Substitutions in a minibinder against a PqqD family chaperone

The target is the HPr-rel-A system PqqD family peptide chaperone from Noviherbaspirillum.

Target sequence: MKWKLRDGQSLRMLAGQDESVVYNDHSGDTHLLSAIAIAFLQHLRKSPDNLAGICAALANDWEFESDDELQQLVMSLADELDGLGLIEPCLP

Starting binder sequence: MKSKFIHYIYLMIIFYEDEEGIESYEEMRVIARTNDTKRVIKTVAKFFEEFYDVKVIKVEVYEKEYLN

Structure prediction before any mutation:
Amino acid sequence: MKWKLRDGQSLRMLAGQDESVVYNDHSGDTHLLSAIAIAFLQHLRKSPDNLAGICAALANDWEFESDDELQQLVMSLADELDGLGLIEPCLP
Amino acid sequence: MKSKFIHYIYLMIIFYEDEEGIESYEEMRVIARTNDTKRVIKTVAKFFEEFYDVKVIKVEVYEKEYLN
């Protein structure tokens, strides 16, 4: 399953040292998210991808103690960002 | 669609002063995983000043809600 940024919205992202901000101009919501959540969103802004591809991209810039830790984090981020209405599955 | 994470919704008013010294305000709906209101206020104020090139005078949170 590939993920993408939800259609019909424009996200403005400002990366901070500890916390980052995403403004959704469609909903008017301002989200305070972790830096890695922003990296997740920025990766999808470039191109839709499945969770394995997202893991690979994040592994380039982020240090994790194990592959299991990274996979669990990316799965958790996808669930969170989908629940916030920021990402959606690509349809076949 | 429900996330297993608890999110807090902060309804707040940002009072600010533009470069001409004119005072104004903006209402914002802010969503965060942290319950630390002071930390949210600090982060939002910093973002607001940087994004709009204004000086924040104060931030008032008038409602805090929970998802689930």
């Amino acid at each position: 399953m590939k993920w993408k940024l939800r259609d019909g919205q424009s996200l403005r992202m400002l990366a901070g040292q500890d916390e980052s901000v995403v403004y959704n101009d469609h909903s008017g919501d301002t989200h305070l998210l972790s830096a890695i959540a922003i990296a997740f969103l920025q990766h999808l802004r470039k191109s839709p991808d499945n969770l394995a591809g997202i893991c690979a991209a994040l592994a380039n810039d982020w240090e994790f103690e194990s592959d299991d830790e990274l996979q669990q984090l990316v799965m958790s981020l996808a669930d969170e960002l989908d629940g916030l209405g920021l990402i959606e599955p690509c349809l076949p | 669609m429900k996330s297993k994470f608890i999110h807090y919704i902060y309804l707040m008013i940002i009072f600010y002063e533009d470069e001409e010294g004119i005072e104004s305000y903006e209402e914002m709906r802010v969503i965060a995983r942290t319950n630390d209101t002071k930390r949210v206020i600090k982060t939002v104020a910093k973002f607001f000043e940087e994004f709009y090139d204004v000086k924040v005078i104060k931030v008032e949170v008038y409602e805090k809600e929970y998802l689930n």

All structures and outcomes here are computed predictions, plausible but untested by experiment.

1. The first step changes valine 44 to leucine and phenylalanine 47 to tyrosine in the binder's helix, where Val44 meets target Leu32 and Phe47 meets target Leu14 and Val21. Predicted binding is essentially unchanged, so the starting design remains the parent sequence. Tyr47 keeps both partners, probably because the ring survives, while Leu44 only grazes target Thr30.

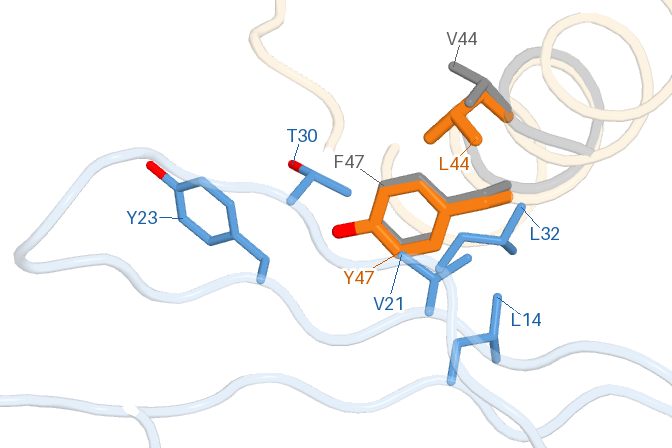
Valine 44 to leucine and phenylalanine 47 to tyrosine, old side chains gray and new orange, with target Leu14, Val21, Thr30 and Leu32 in blue. Here and below, any dashes link polar atoms that lie close in one sampled model; the description keeps to bonds found in a majority of the models.

2. Arginine 39 to lysine and glutamate 50 to asparagine alter helix residues that, respectively, pair with target Glu19 and touch target Leu14. The variant is classed as neutral for predicted affinity and set aside. Lys39 keeps the salt bridge. Position 50's contact and binder Thr43's hydrogen bond to target Glu19 disappear, suggesting neither is essential.

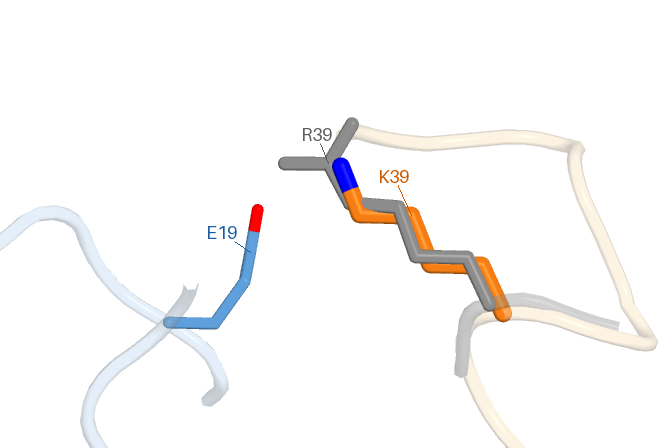
Arginine 39 to lysine, beside target Glu19.

3. Phenylalanine 5 to serine replaces a loop ring lying against target Ser76 and Glu80. The modelled variant binds about as well as the parent sequence, which stays. Ser5 has no stable partner, so the ring apparently contributes little.

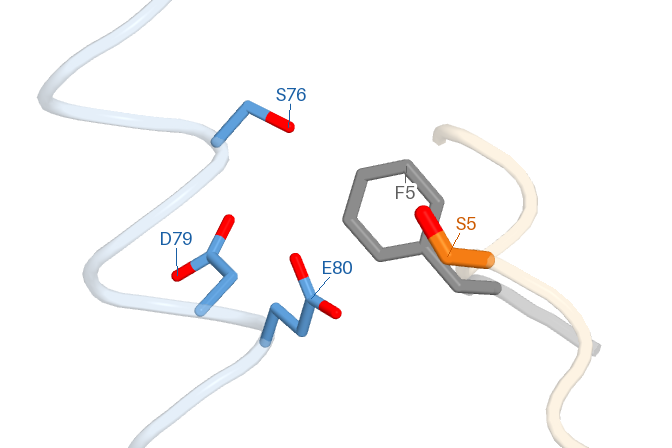
Phenylalanine 5 to serine, with target Ser76, Asp79 and Glu80.

4. Lysine 4 to glutamine changes a loop residue grazing target Asp79, and phenylalanine 51 to isoleucine a helix residue against target Arg12. The pair is predicted to preserve affinity and is not kept. Gln4 remains peripheral, while Ile51 finds target Leu14, perhaps an even trade.

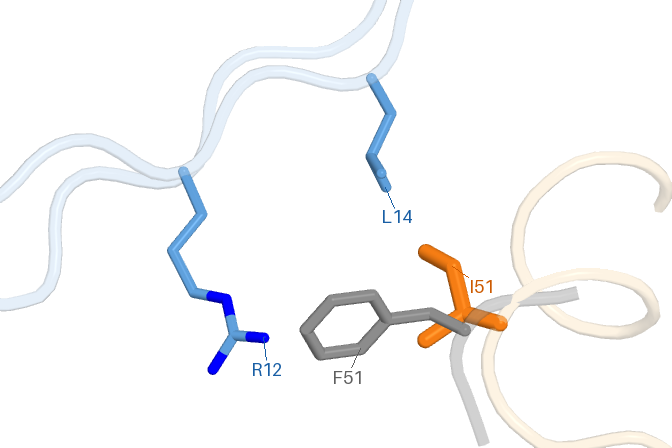
Phenylalanine 51 to isoleucine, with target Arg12 and Leu14.

5. Methionine 28 to tyrosine, on the second strand against target Thr30, accompanies phenylalanine 47 to methionine, over target Leu14 and Val21. Computed binding deteriorates, and both are dropped. Tyr28 hardly reaches target Thr30, while Met47 keeps its partners. Either looser strand packing or the missing ring at 47 could be responsible.

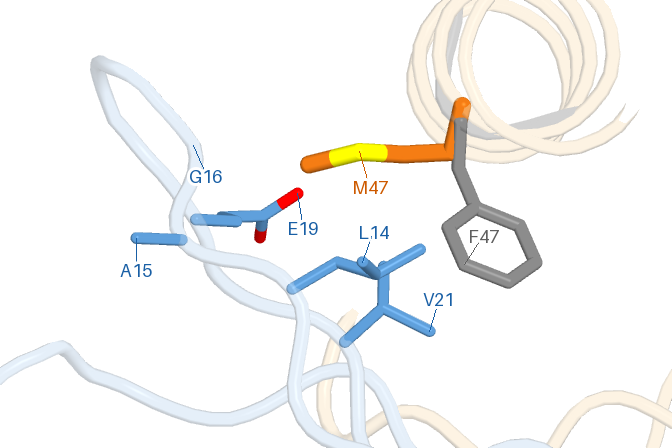
Phenylalanine 47 to methionine, with target Leu14 and Val21.

6. Arginine 29 to glutamate comes with phenylalanine 47 to tyrosine. Strand residue Arg29 forms a salt bridge to target Asp29 and a backbone hydrogen bond to target Thr30; Phe47 covers target Leu14 and Val21. Relative to the parent sequence, predicted binding deteriorates sharply, and the pair is discarded. The binder cannot be placed reliably. Since Tyr47 is tolerated in step 1, repulsion from target Asp29 is the likelier, though unproven, cause.

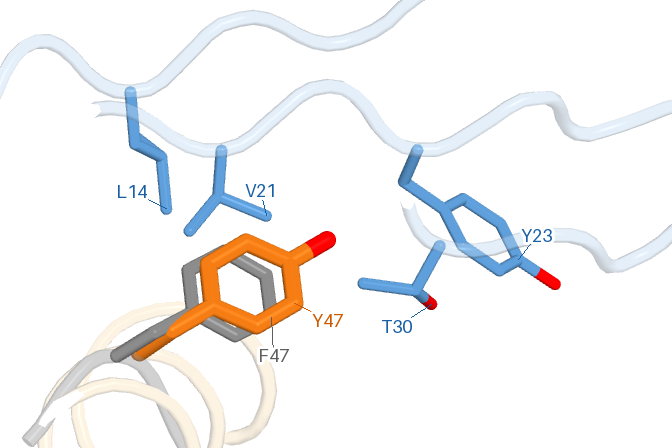
Phenylalanine 47 to tyrosine, with target Leu14, Val21, Tyr23 and Thr30.

7. Phenylalanine 51 to isoleucine, now alone, removes the ring beside target Arg12. The prediction is affinity-neutral, leaving the parent sequence in place. Ile51 again meets target Leu14, and binder Phe47 adds target Ala15 and Gly16, which may offset the loss.

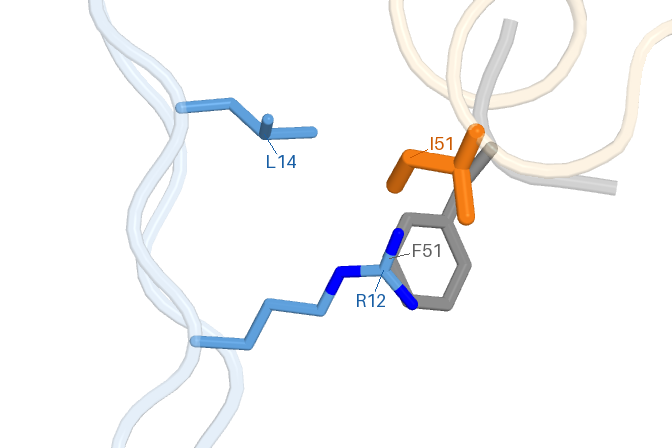
Phenylalanine 51 to isoleucine, near target Arg12 and Leu14.

8. Valine 30 to proline changes a strand residue against target Thr30 and Leu32, and glutamate 50 to arginine a neighbour of target Leu14. The modelled variant looks like a far weaker binder and is dropped. Arg50 keeps its contact, but Pro30 only brushes its partners, and binder Arg29 loses its salt bridge and backbone hydrogen bond. Proline probably distorts the strand pairing.

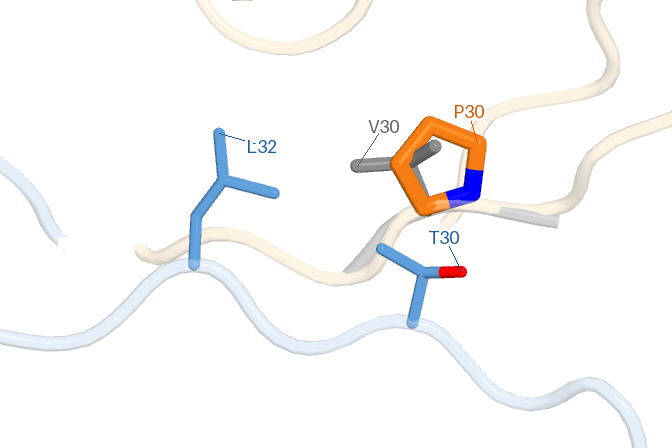
Valine 30 to proline, with target Thr30 and Leu32.

9. Valine 30 to alanine, against target Thr30 and Leu32, joins arginine 33 to glutamate, at a loop salt bridge to target Glu80. Together they are predicted to reduce affinity, and neither is kept. Ala30 makes only glancing contact, and Glu33 puts a negative charge near target Glu80. Either could hurt.

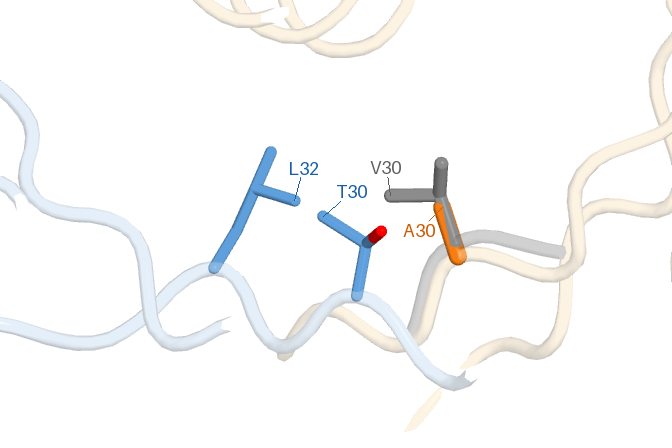
Valine 30 to alanine, with target Thr30 and Leu32.

10. Arginine 39 to leucine replaces the charged partner of target Glu19. Predicted binding remains comparable, and the parent sequence stands. Leu39 makes no lasting contact, while binder Phe47 gains target Ser20. This salt bridge seems dispensable.

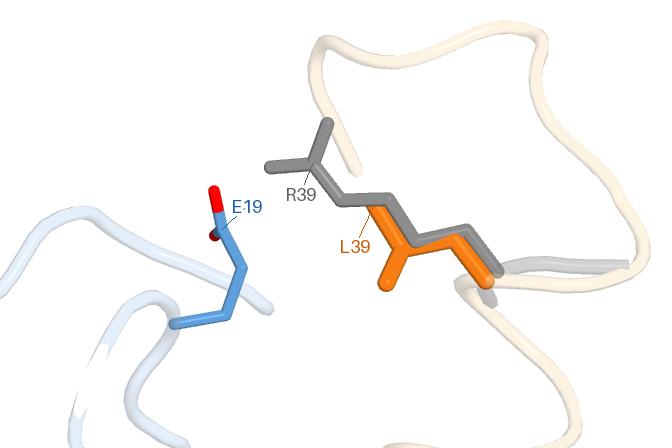
Arginine 39 to leucine, beside target Glu19.

11. Threonine 43 to alanine and glutamate 50 to valine both lie in the helix. Thr43 hydrogen-bonds to target Glu19 and touches target Leu32; Glu50 rests on target Leu14. Predicted binding improves, and this becomes the parent sequence. Both leucine contacts persist without the hydrogen bond. Nonpolar side chains plausibly suit this hydrophobic surface better, though neither substitution is isolated.

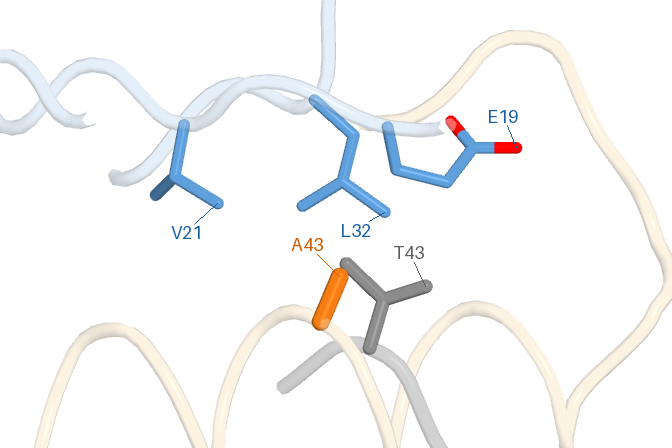
Threonine 43 to alanine, with target Glu19, Val21 and Leu32.

12. Lysine 46 to leucine changes a helix residue skimming target Leu14, and phenylalanine 47 to tyrosine a ring now contacting target Arg12, Leu14, Val21 and Tyr23. The pair is computed to be affinity-neutral and is not retained. Leu46 has no steady partner. Tyr47 hydrogen-bonds to target Arg12 but loses target Tyr23, changes that may cancel.

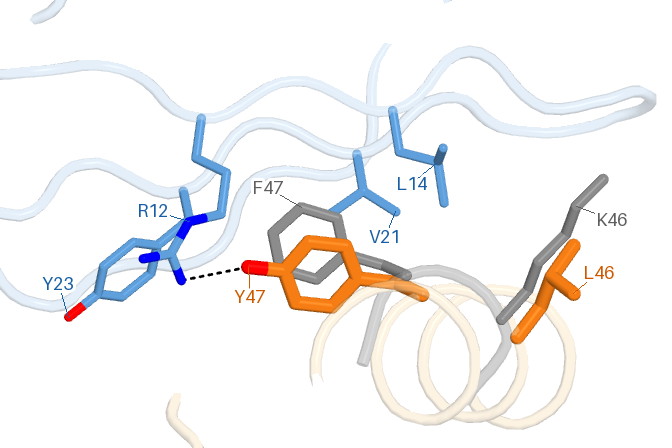
Lysine 46 to leucine and phenylalanine 47 to tyrosine, with target Arg12, Leu14, Val21 and Tyr23.

13. Methionine 1 to asparagine, at the terminus grazing target Asp79, accompanies phenylalanine 51 to isoleucine, now against target Arg12, Met13 and Leu14. The modelled variant looks like a better binder, and both substitutions carry forward. Asn1 has no settled contact and Ile51 keeps only target Arg12, so the contacts do not explain the gain.

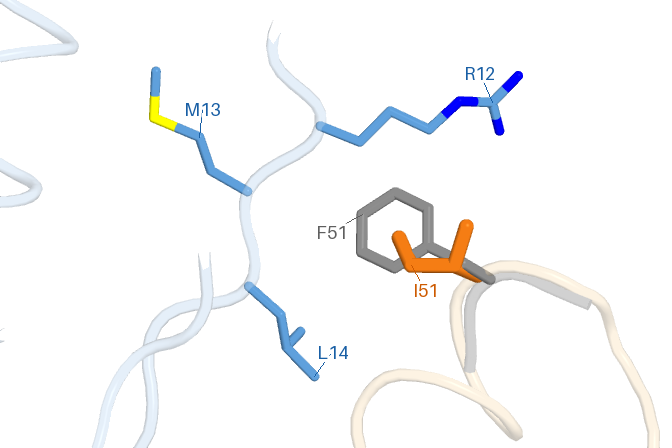
Phenylalanine 51 to isoleucine, with target Arg12, Met13 and Leu14.

14. Serine 3 to leucine changes a loop residue with no stable target contact. It is predicted to enhance affinity and joins the parent sequence. Leu3 settles against target Gly83 and Leu84. This hydrophobic packing apparently outweighs binder Phe5 leaving target Ser76 and Glu80, and binder His7 leaving target Leu84.

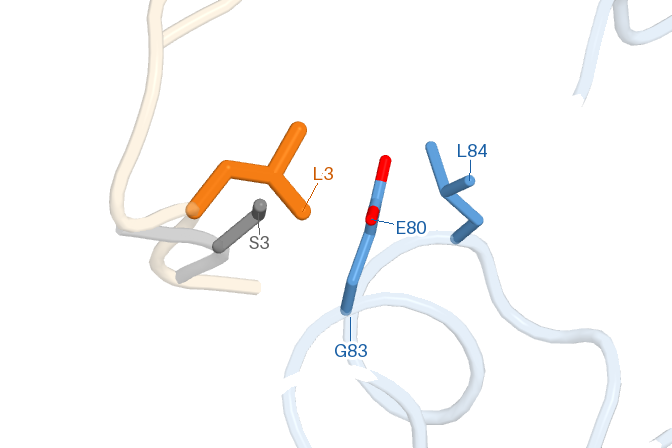
Serine 3 to leucine, with target Glu80, Gly83 and Leu84.

15. Arginine 33 to methionine replaces the salt-bridge partner of target Glu80, and tyrosine 52 to phenylalanine a helix residue brushing target Arg12 and Tyr23. Computed binding deteriorates, and both are dropped. Met33 only grazes target Glu80, as Phe52 does target Arg12. The lost charge pair is the likely cost, despite a new one between binder Lys2 and target Asp82.

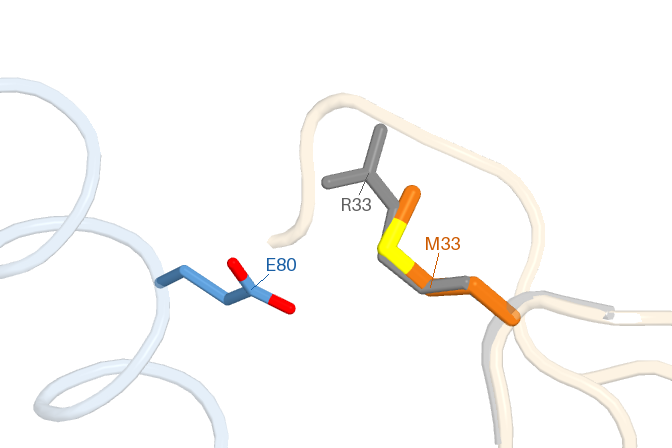
Arginine 33 to methionine, beside target Glu80.

16. Phenylalanine 5 to glycine removes a now disengaged ring, while lysine 46 to arginine changes a light contact with target Leu14. Predicted binding is about unchanged, so the parent sequence stays. Arg46 lies against target Leu14 and hydrogen-bonds to the backbone of target Ala15, perhaps offset by binder His7 losing its packing against target Glu80.

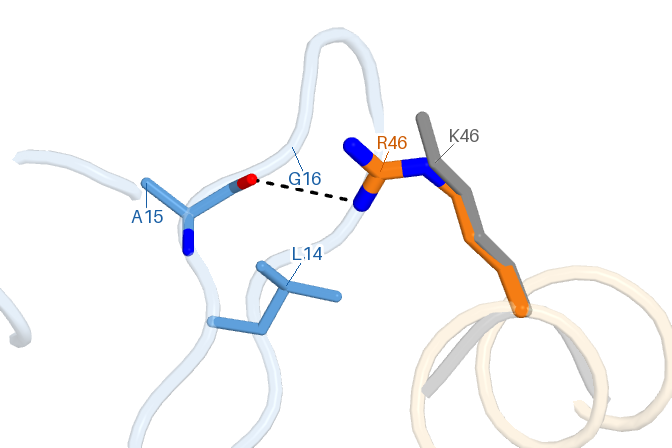
Lysine 46 to arginine, with target Leu14, Ala15 and Gly16.

17. Histidine 7 to asparagine, on the first strand, and arginine 33 to phenylalanine replace the hydrogen-bond and salt-bridge partners of target Glu80. The prediction is strongly affinity-reducing, and neither is kept. Asn7 scarcely reaches the target, Phe33 lies against target Glu19, Leu32 and Leu33, and binder Leu3 and Val40 lose their packing. Releasing target Glu80 probably unsettles the wider interface.

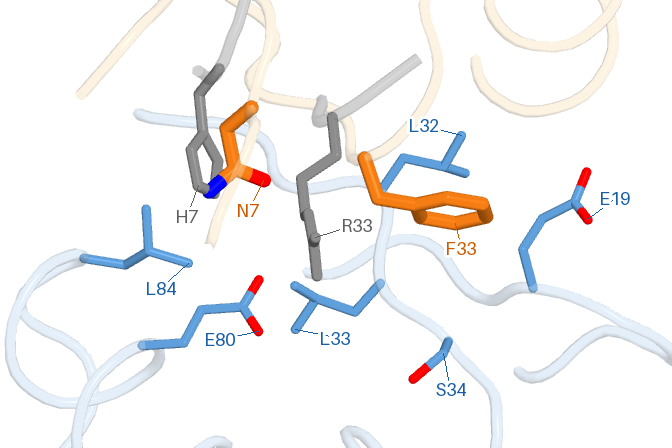
Histidine 7 to asparagine and arginine 33 to phenylalanine, with target Glu19, Leu32, Leu33, Glu80 and Leu84.

18. Isoleucine 6 to proline changes a loop residue without a steady partner, and methionine 28 to alanine one against target Thr30. The modelled variant looks like a better binder, and both are kept. Neither new residue holds a target contact, so the contacts leave the gain unexplained, though proline might stiffen the loop.

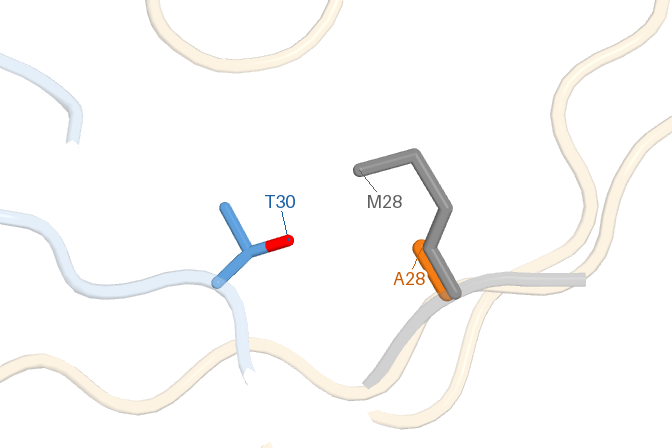
Methionine 28 to alanine, beside target Thr30.

The best design combines steps 11, 13, 14 and 18 and is predicted to bind far better than the start. In its complex, binder Asn1 also hydrogen-bonds to the backbone of target Asp82, and binder Lys4 pairs with target Asp79.

Final binder sequence: NKLKFPHYIYLMIIFYEDEEGIESYEEARVIARTNDTKRVIKAVAKFFEVIYDVKVIKVEVYEKEYLN

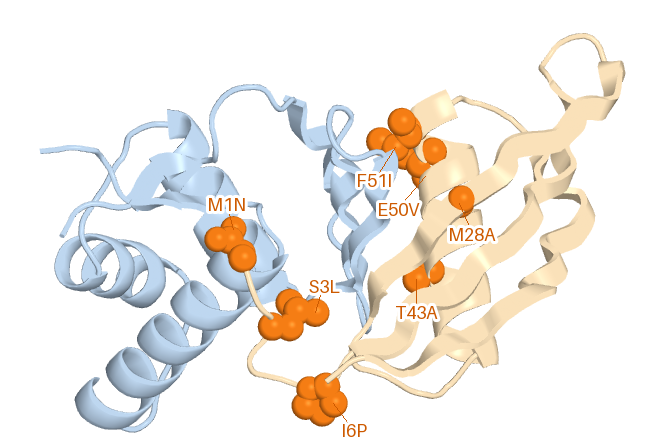
The final complex, target pale blue and binder pale orange, with side chains that differ from the start as orange spheres.

The predictions favor a binder strand whose Arg29 and Ile31 pair backbones with target Thr30 and Leu32, with valine at binder position 30. They favor binder Arg29 facing target Asp29, and binder Arg33 and His7 facing target Glu80, although this evidence comes from paired substitutions. On the helix they favor an aromatic ring at 47 over target Leu14 and Val21, with nonpolar residues at 43, 50 and 51. Leucine at 3, against target Gly83 and Leu84, is the one individually isolated gain, while binder positions 5, 39 and 46 appear tolerant. They argue against acidic residues at binder 29 or 33, uncharged replacements at 33, and proline or alanine at 30.